The target is restriction endonuclease subunit S, from bacteria.

Target sequence (possibly a single domain): MLRLKDICQLTDGEKRNGKGICLDAKFLRGKSSETIIEKGRFVYAGDNIILVDGENSGEVFSIPQDGYMGSTFKQLWLSSVMWKPYILAFILFYKEALRNSKRGAAIPHLNKDLFYKLPIGIPPLSEQQRITCQINNLFQLIK

Starting nanobody, numbered sequentially along its chain: DVQLVESGGGLVQPGGSLRLSCAASESLYKFKIMAWYRQGPGEQRELVAVILSDGTTNYADSVKGRFTISRDNAKNMVYLLMSNLRPEDTAVYYCNRGFPEPWGQGTQVTVSS

Modelled complex:
């Protein structure tokens, strides 16, 4: 049995100075205009990032353009030994368990130790695809 | 950190067999995941097979039933037994621990009549 720490890593992005777009959660959801900032943790189009602070801790975004990730994020590196949409669906499925680990705090946060210890299986690719579809359909139905 | 050295590649006819070897510079019990990847001419590197420390295996659909991954923890070796080889299996084969870096030099497998 694998744990998330075996196939993913939370990192801080590249420390950089210079003008760049702030990629905070409101912007990534299409709810705010571009904001330019002068320094921060830089990420590239195609990277994944995960919210580690706030009520939506555990939410994963795919970066649409280069820029500075907001302070509520960590960069999420994913191993190629599994199909990446399967890993992302797994994280979505366990988001409820992660939320429970942050109850009682005024400002919730992702518990990194709990996140890394989550069990994940490595079934054949066809099963990874099937499970991914089931998880995504489930969350479409219960929205 | 850990060095992985691939060997056993060569020229083989379609339908032939080869066994690739991967020698690790550290004890394999430290690594839950060992994997073989391959990169064909002008292609991106792709996953071929995975073996976990508990013996669980997983294969790409294109090689399932033809390739067998195994590990020998006592010898710090990972193997890929390739059977019924096809021209499309031509590639440089790499051993990796499923996490990024380091990649070895690889071993060339060429399947040609």
């Amino acid at each position: 049995m694998l744990r998330l720490k075996d196939i993913c890593q939370l990192t801080d992005g590249e420390k950089r100075n210079g003008k760049g777009i702030c990629l905070d959660a409101k912007f990534l959801r299409g709810k705010s205009s571009e904001t330019i900032i002068e320094k921060g943790r830089f990420v590239y189009a195609g990277d994944n990032i995960i919210l580690v602070d706030g009520e939506n801790s555990g939410e994963v975004f795919s970066i649409p353009q280069d820029g500075y990730m907001g302070s509520t994020f960590k960069q999420l590196w994913l191993s190629s030994v599994m199909w990446k949409p399967y890993i992302l669906a797994f994280i979505l499925f366990y988001k409820e368990a992660l939320r429970n680990s942050k109850r009682g705090a005024a400002i919730p946060h992702l518990n990194k130790d709990l996140f890394y210890k989550l069990p994940i299986g490595i079934p054949p690719l066809s099963e990874q695809q099937r499970i991914t579809c089931q998880i995504n359909n489930l969350f479409q139905l219960i929205k | 950190d850990v060095q992985l050295v691939e060997s056993g590649g060569g020229l083989v006819q379609p339908g032939g067999s080869l066994r690739l070897s991967c020698a690790a510079s550290e004890s394999l019990y430290k690594f839950k995941i060992m994997a073989w990847y391959r990169q064909g001419p002008g292609e991106q590197r792709e996953l071929v097979a995975v073996i976990l420390s508990d013996g669980t295996t997983n294969y790409a659909d294109s090689v399932k039933g033809r390739f067998t991954i195994s590990r020998d923890n006592a010898k710090n070796m990972v193997y890929l037994l390739m059977s019924n080889l096809r021209p499309e299996d031509t590639a440089v084969y790499y051993c990796n621990r499923g996490f990024p870096e380091p990649w070895g030099q690889g071993t060339q497998v060429t399947v040609s009549s």

However plausible, the structures and binding effects described here are computed predictions, not measurements.

## Mutant 1: positions 50 and 52

What happens when the nanobody's CDR2 takes two mutations, Val50 to Ala and Leu52 to Met?

Prediction: The mutant ranks far worse than the starting design, which remains the template, the best design so far. Val50 and Leu52 both rest against target Ile122, and Leu52 also meets target Leu2. The mutant cannot be placed reliably on the target. Poorer hydrophobic packing is a likely cause, but the two mutations cannot be separated.

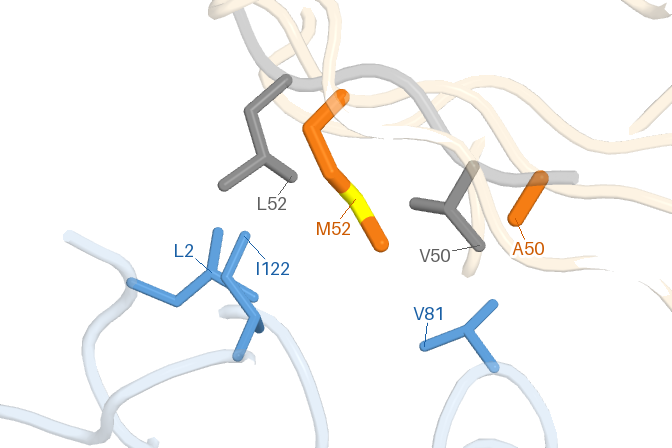
Val50 to Ala and Leu52 to Met near target Leu2, Val81 and Ile122, with old side chains gray, new ones orange and target residues blue. Here and below, any dashes link polar atoms that lie close in one sampled model; the discussion ignores those that don't recur across predictions.

## Mutant 2: position 50

How does Val50 to Phe, an aromatic replacement in CDR2, fare?

Prediction: It ranks about level with the template and is not kept. Phe50 holds on to target Ile122 and also reaches Val81, while CDR3 adds a backbone hydrogen bond to target Ser80 and packing against Ile7 and Cys8. There seems to be room for a ring, though the extra contacts bring no predicted gain.

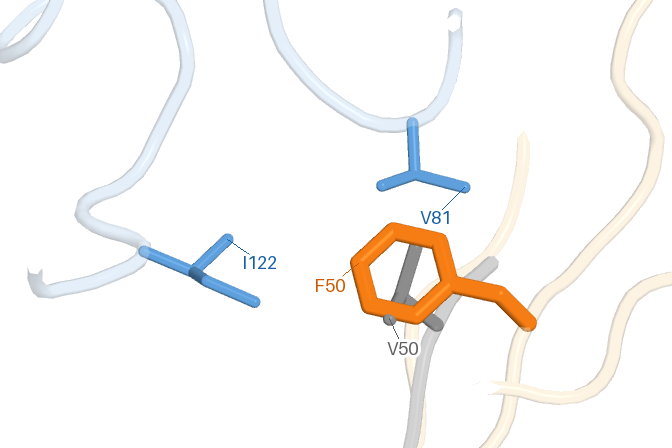
Val50 to Phe beside target Val81 and Ile122.

## Mutant 3: position 33

What does Ile33 to Trp do in CDR1?

Prediction: It causes a large predicted loss, so Ile33 stays. The isoleucine nestles against target Leu2, Asp6 and Val81, whereas tryptophan yields no dependable model of the complex. The indole is probably too bulky for this spot.

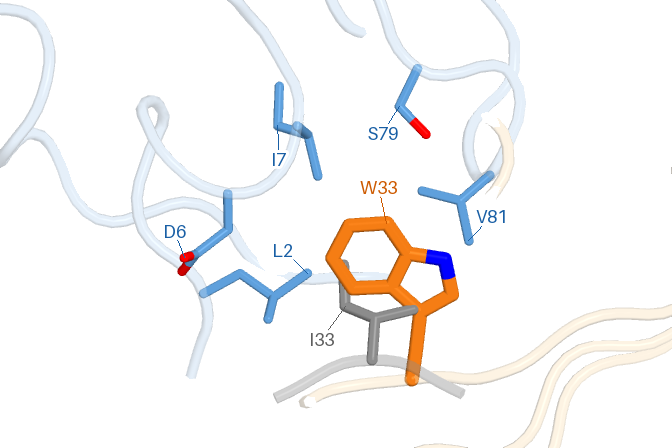
Ile33 to Trp among target Leu2, Asp6 and Val81.

## Mutant 4: position 58

What follows from Asn58 to Phe in CDR2?

Prediction: The mutant is predicted to bind far worse and is dropped. Asn58 hydrogen-bonds to the backbone of target Ile122 and Pro123. Phenylalanine still leans on Ile122 but has no polar group to make those bonds, which probably explains the loss. New contacts from binder Phe99 to target Ile7 and Ser79 do not compensate.

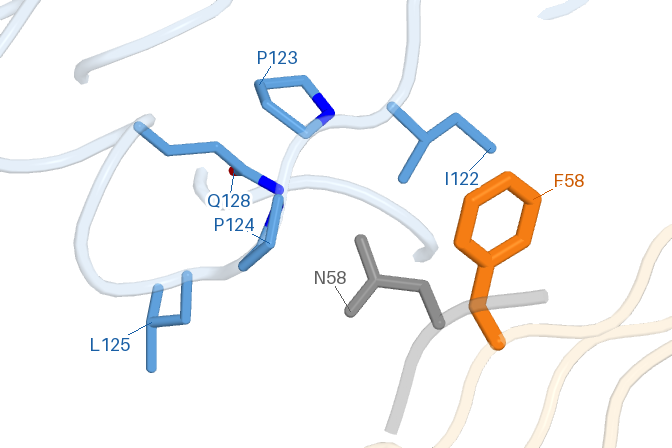
Asn58 to Phe beside target Ile122, Pro123 and Pro124.

## Mutant 5: position 58

And Asn58 to Trp?

Prediction: This too ranks far worse, leaving the template unchanged. No trustworthy bound arrangement emerges. Tryptophan has a hydrogen-bond donor, but its large, rigid ring probably cannot meet the target backbone at Ile122 and Pro123 as the small amide does.

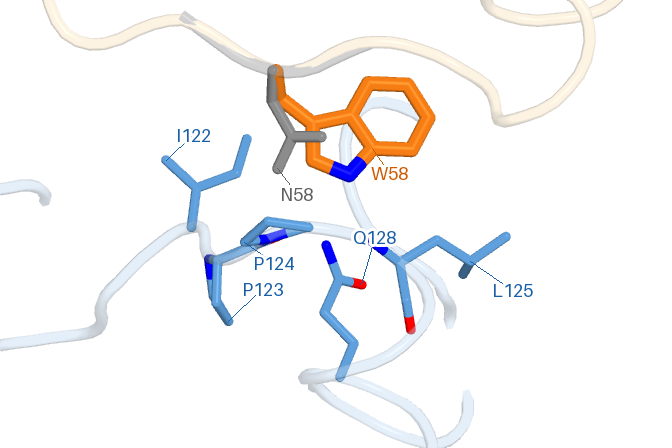
Asn58 to Trp, overlaid on the template's pose, near target Ile122, Pro123 and Pro124.

## Mutant 6: positions 32 and 58

How does Lys32 to Tyr in CDR1 combine with Asn58 to Ile in CDR2?

Prediction: The pair underperforms badly in silico and is discarded. In the template, Lys32 lies against target Leu2 and forms a salt bridge with Asp6. Tyrosine lacks that charge, isoleucine lacks the amide of Asn58, and the mutant's placement is uncertain. Either loss could be responsible.

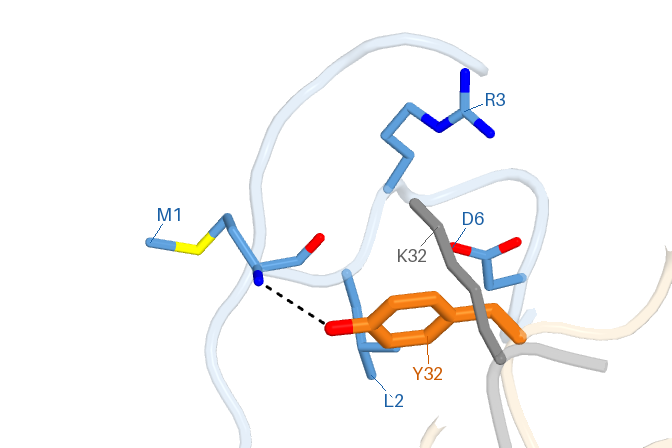
Lys32 to Tyr near target Leu2, Arg3 and Asp6.

## Mutant 7: positions 98 and 99

What is the effect of Gly98 to Pro with Phe99 to Tyr in CDR3?

Prediction: The pair is predicted to improve binding, and this mutant becomes the template. Position 98 trades a backbone hydrogen bond to target Ser79 for packing against Ser79 and Val81. The ring at 99 keeps target Gln9 and Trp77 but exchanges Asp6 for Thr11, and binder Glu101 replaces Pro100 against Trp77. Proline may stiffen the loop and the tyrosine hydroxyl may suit its polar neighbours, but this comparison credits neither alone.

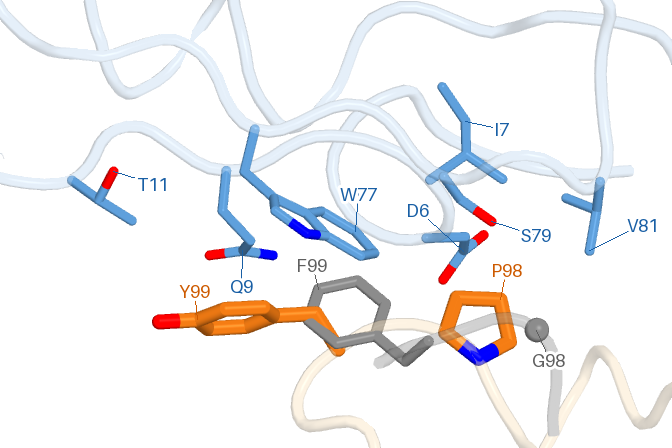
Gly98 to Pro and Phe99 to Tyr with target Gln9, Thr11, Trp77, Ser79 and Val81.

## Mutant 8: position 101

What does Glu101 to Arg, a charge reversal in CDR3, bring?

Prediction: It brings a predicted loss, so Glu101 is retained. Glutamate lies against target Trp77, while arginine finds no lasting partner. Binder Tyr99 also leaves Trp77 as Pro100 moves onto target Gln9 and Trp77, suggesting that the loop settles less favorably.

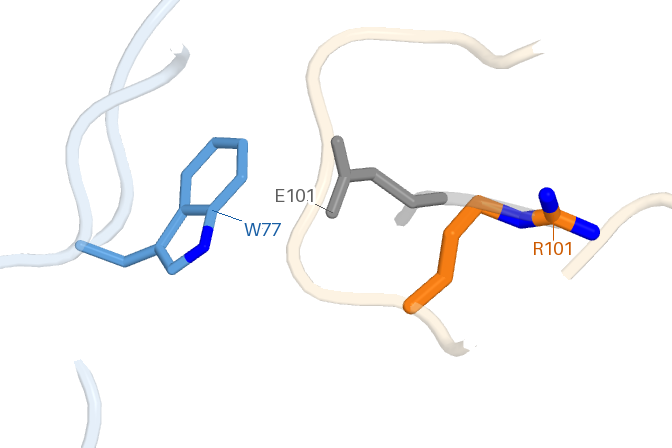
Glu101 to Arg beside target Trp77.

## Mutant 9: position 99

How does CDR3 respond to Tyr99 to Lys?

Prediction: The mutant ranks worse, and the template stands. Tyrosine covers target Gln9, Thr11 and Trp77, but lysine only grazes Lys5 and Trp77. Binder Pro100 takes over from Glu101 at Trp77. A flexible, charged chain seems a poor substitute for a flat ring.

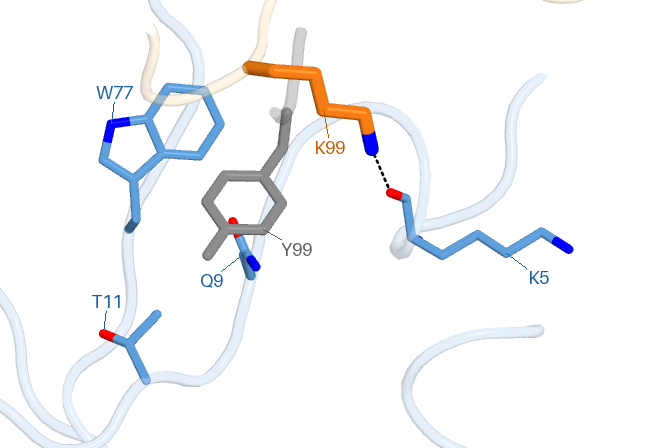
Tyr99 to Lys near target Lys5, Gln9, Thr11 and Trp77.

## Mutant 10: position 99

What about Tyr99 to Arg?

Prediction: This is also predicted to impair binding, and Tyr99 stays. Arginine gives up the tyrosine's packing and merely brushes target Lys5 and Trp77, with the same switch from binder Glu101 to Pro100. Both results suggest that the site prefers an aromatic ring to a positive charge near target Lys5.

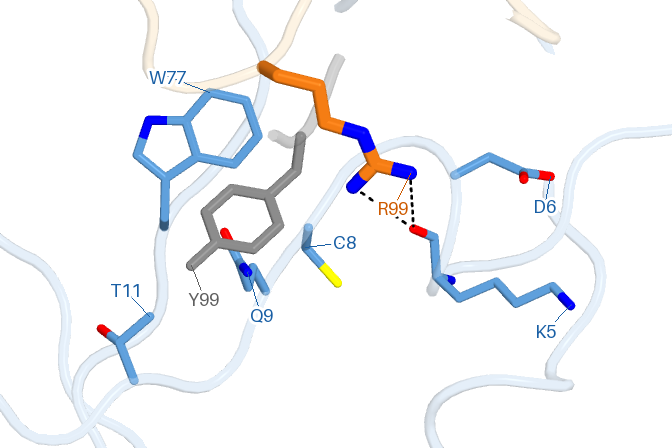
Tyr99 to Arg near target Lys5, Gln9, Thr11 and Trp77.

## Mutant 11: position 35

What comes of Ala35 to Ser in CDR1?

Prediction: It outperforms the template in silico and takes its place. Alanine and serine both make only glancing contact with target Val81, and binder Pro98 now loses its packing there, lying against target Trp77 in the new template. The contacts do not explain the gain.

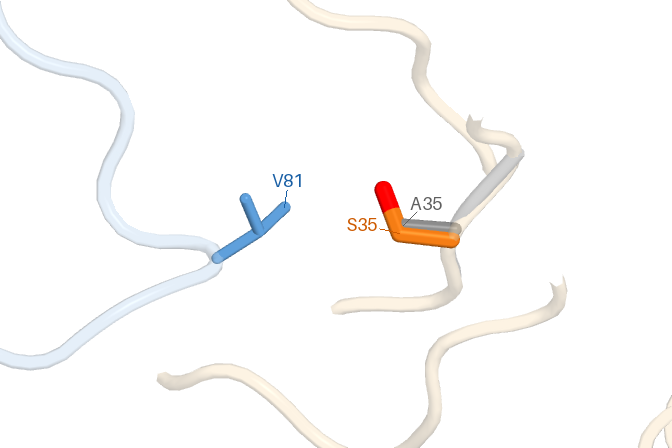
Ala35 to Ser beside target Val81.

## Mutant 12: positions 35 and 98

What if Ser35 to Ala and Pro98 to Gly restore two starting residues?

Prediction: The result is a large predicted loss, so Ser35 and Pro98 remain. Position 35 still skims target Val81. Gly98 regains its backbone hydrogen bond to target Ser79, but binder positions 98, 99 and 101 all leave target Trp77, which Pro100 meets instead. This mutant differs from mutant 7 only at 98 and trails the template by more, suggesting that proline helps hold the loop in place.

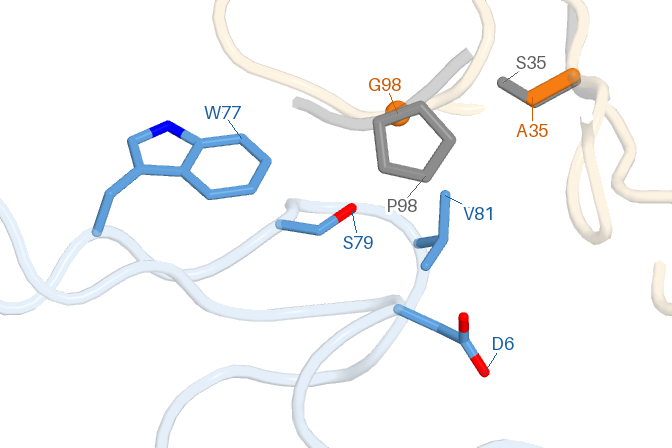
Ser35 to Ala and Pro98 to Gly with target Trp77, Ser79 and Val81.

## Mutant 13: positions 32 and 33

How do Lys32 to Arg and Ile33 to Lys fare together in CDR1?

Prediction: They rank far worse and are not carried forward. The template's residues both contact target Leu2 and Asp6, while the mutant has no convincing bound position. Arginine could in principle keep the salt bridge, so a new charge at 33, beside hydrophobic Leu2 and Val81 of the target, is the likelier cause, though it is not tested alone.

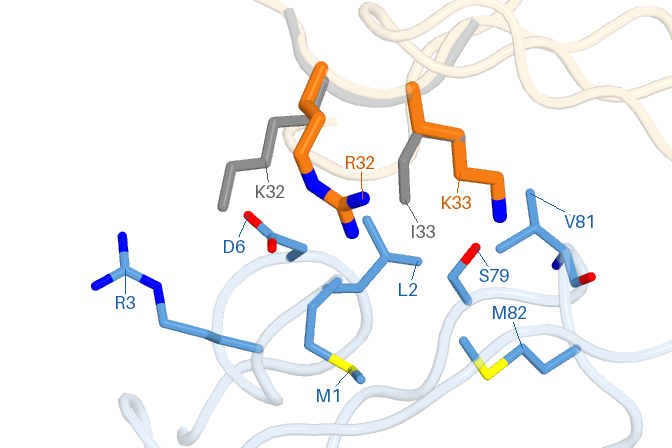
Lys32 to Arg and Ile33 to Lys, overlaid on the template's pose, near target Leu2, Arg3, Asp6 and Val81.

## Mutant 14: position 98

What does Pro98 to Lys do in CDR3?

Prediction: It is predicted to impair binding severely, and the template keeps Pro98. Proline sits against target Trp77, whereas the lysine mutant cannot be modelled on the target with confidence. As with glycine, losing the ring's constraint on the backbone may unsettle the loop.

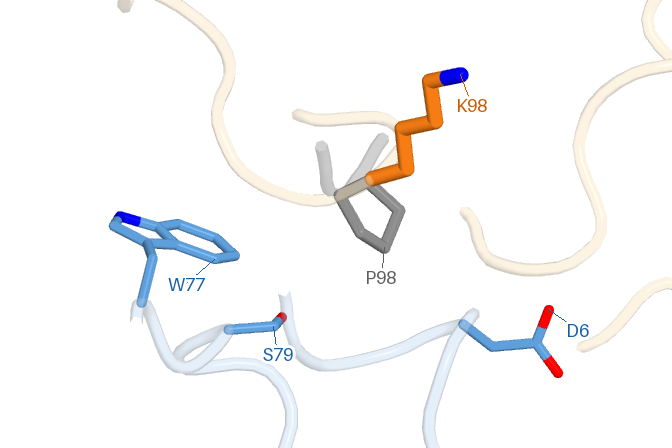
Pro98 to Lys near target Asp6, Trp77 and Ser79.

## Mutant 15: positions 58 and 101

What happens with Asn58 to Gln in CDR2 and Glu101 to Asp in CDR3?

Prediction: Predicted binding is essentially unchanged, and the template stays. Gln58 keeps the hydrogen bond to the backbone of target Ile122, loses that to Pro123 and adds packing against Pro124. The shorter Asp101 scarcely reaches target Trp77, while binder Pro98 and Tyr99 pick up target Ser79 and Thr11, respectively. Both mutations may be tolerated, or their effects may cancel.

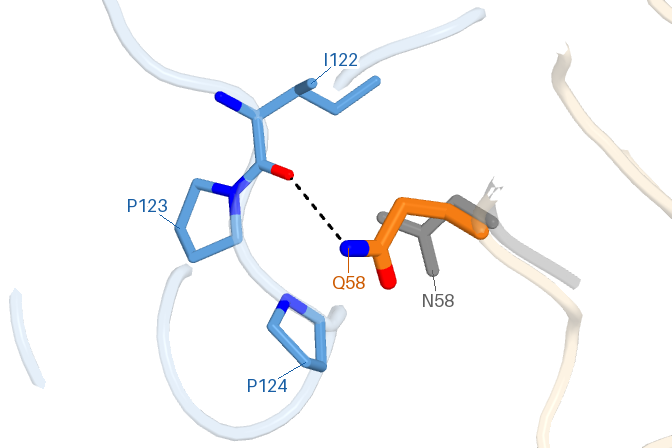
Asn58 to Gln beside target Ile122, Pro123 and Pro124.

## Mutant 16: positions 33 and 58

What results from Ile33 to Phe in CDR1 with Asn58 to Gly in CDR2?

Prediction: The mutant is predicted to bind far worse and is set aside. Its position on the target is unresolved. Phenylalanine may crowd target Leu2, Asp6 and Val81, where isoleucine fits, and glycine has no side chain to bond with the target backbone. Their shares of the loss are unknown.

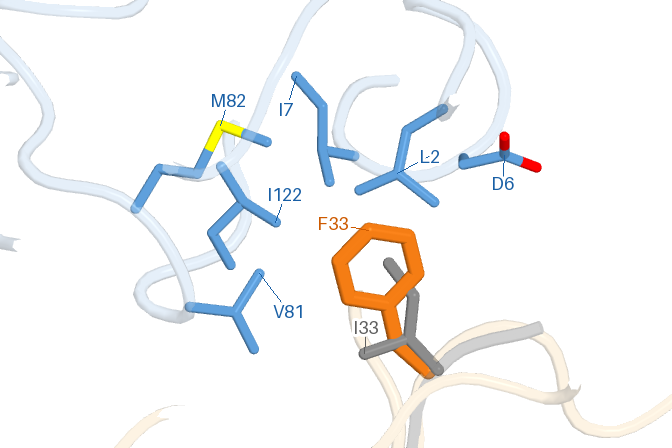
Ile33 to Phe, overlaid on the template's pose, among target Leu2, Asp6 and Val81.

## Mutant 17: positions 58 and 99

How does Asn58 to Asp in CDR2 pair with Tyr99 to Phe in CDR3?

Prediction: The pair greatly underperforms in silico and is not adopted. No reliable complex is obtained. Aspartate cannot donate hydrogen bonds to the backbone of target Ile122 and Pro123, and phenylalanine removes the hydroxyl from the ring facing target Gln9 and Trp77. Since the starting design accommodates Phe99, suspicion falls on Asp58, without proof.

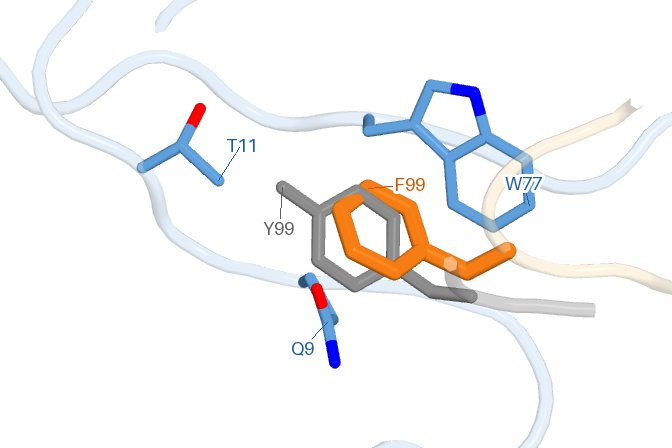
Tyr99 to Phe near target Gln9, Thr11 and Trp77.

## Which design ranks best?

Mutant 11 does, carrying Ala35 to Ser, Gly98 to Pro and Phe99 to Tyr. It is predicted to bind better than the starting nanobody, and its interface is modelled with moderate confidence.

Final sequence: DVQLVESGGGLVQPGGSLRLSCAASESLYKFKIMSWYRQGPGEQRELVAVILSDGTTNYADSVKGRFTISRDNAKNMVYLLMSNLRPEDTAVYYCNRPYPEPWGQGTQVTVSS

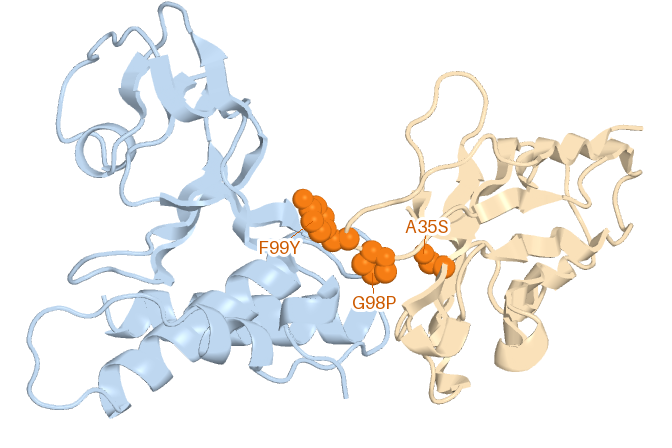
The final complex, with the target pale blue, the binder pale orange and side chains that differ from the start as orange spheres.

## What does this target want from a binder?

The predictions favor hydrophobic side chains over target Leu2 and Val81, supplied by binder Ile33, Leu47, Val50 and Leu52. Polar anchors accompany them: Lys32 pairs with target Asp6, Tyr37 hydrogen-bonds to target Ser80, and an amide at 58, asparagine or perhaps glutamine, bonds to the target backbone around Ile122. Around target Trp77, they favor a rigid Pro98, an aromatic Tyr99 and an acidic residue at 101. Serine is preferred to alanine at 35, for no evident reason.

The predictions argue against aromatic rings at binder position 58, tryptophan at 33, and positive charges at 98, 99 or 101. Paired mutations also cast doubt on phenylalanine or lysine at 33, glycine at 98, and combining Ala50 with Met52. Position 50 tolerates phenylalanine, but more contacts alone do not ensure better predicted binding.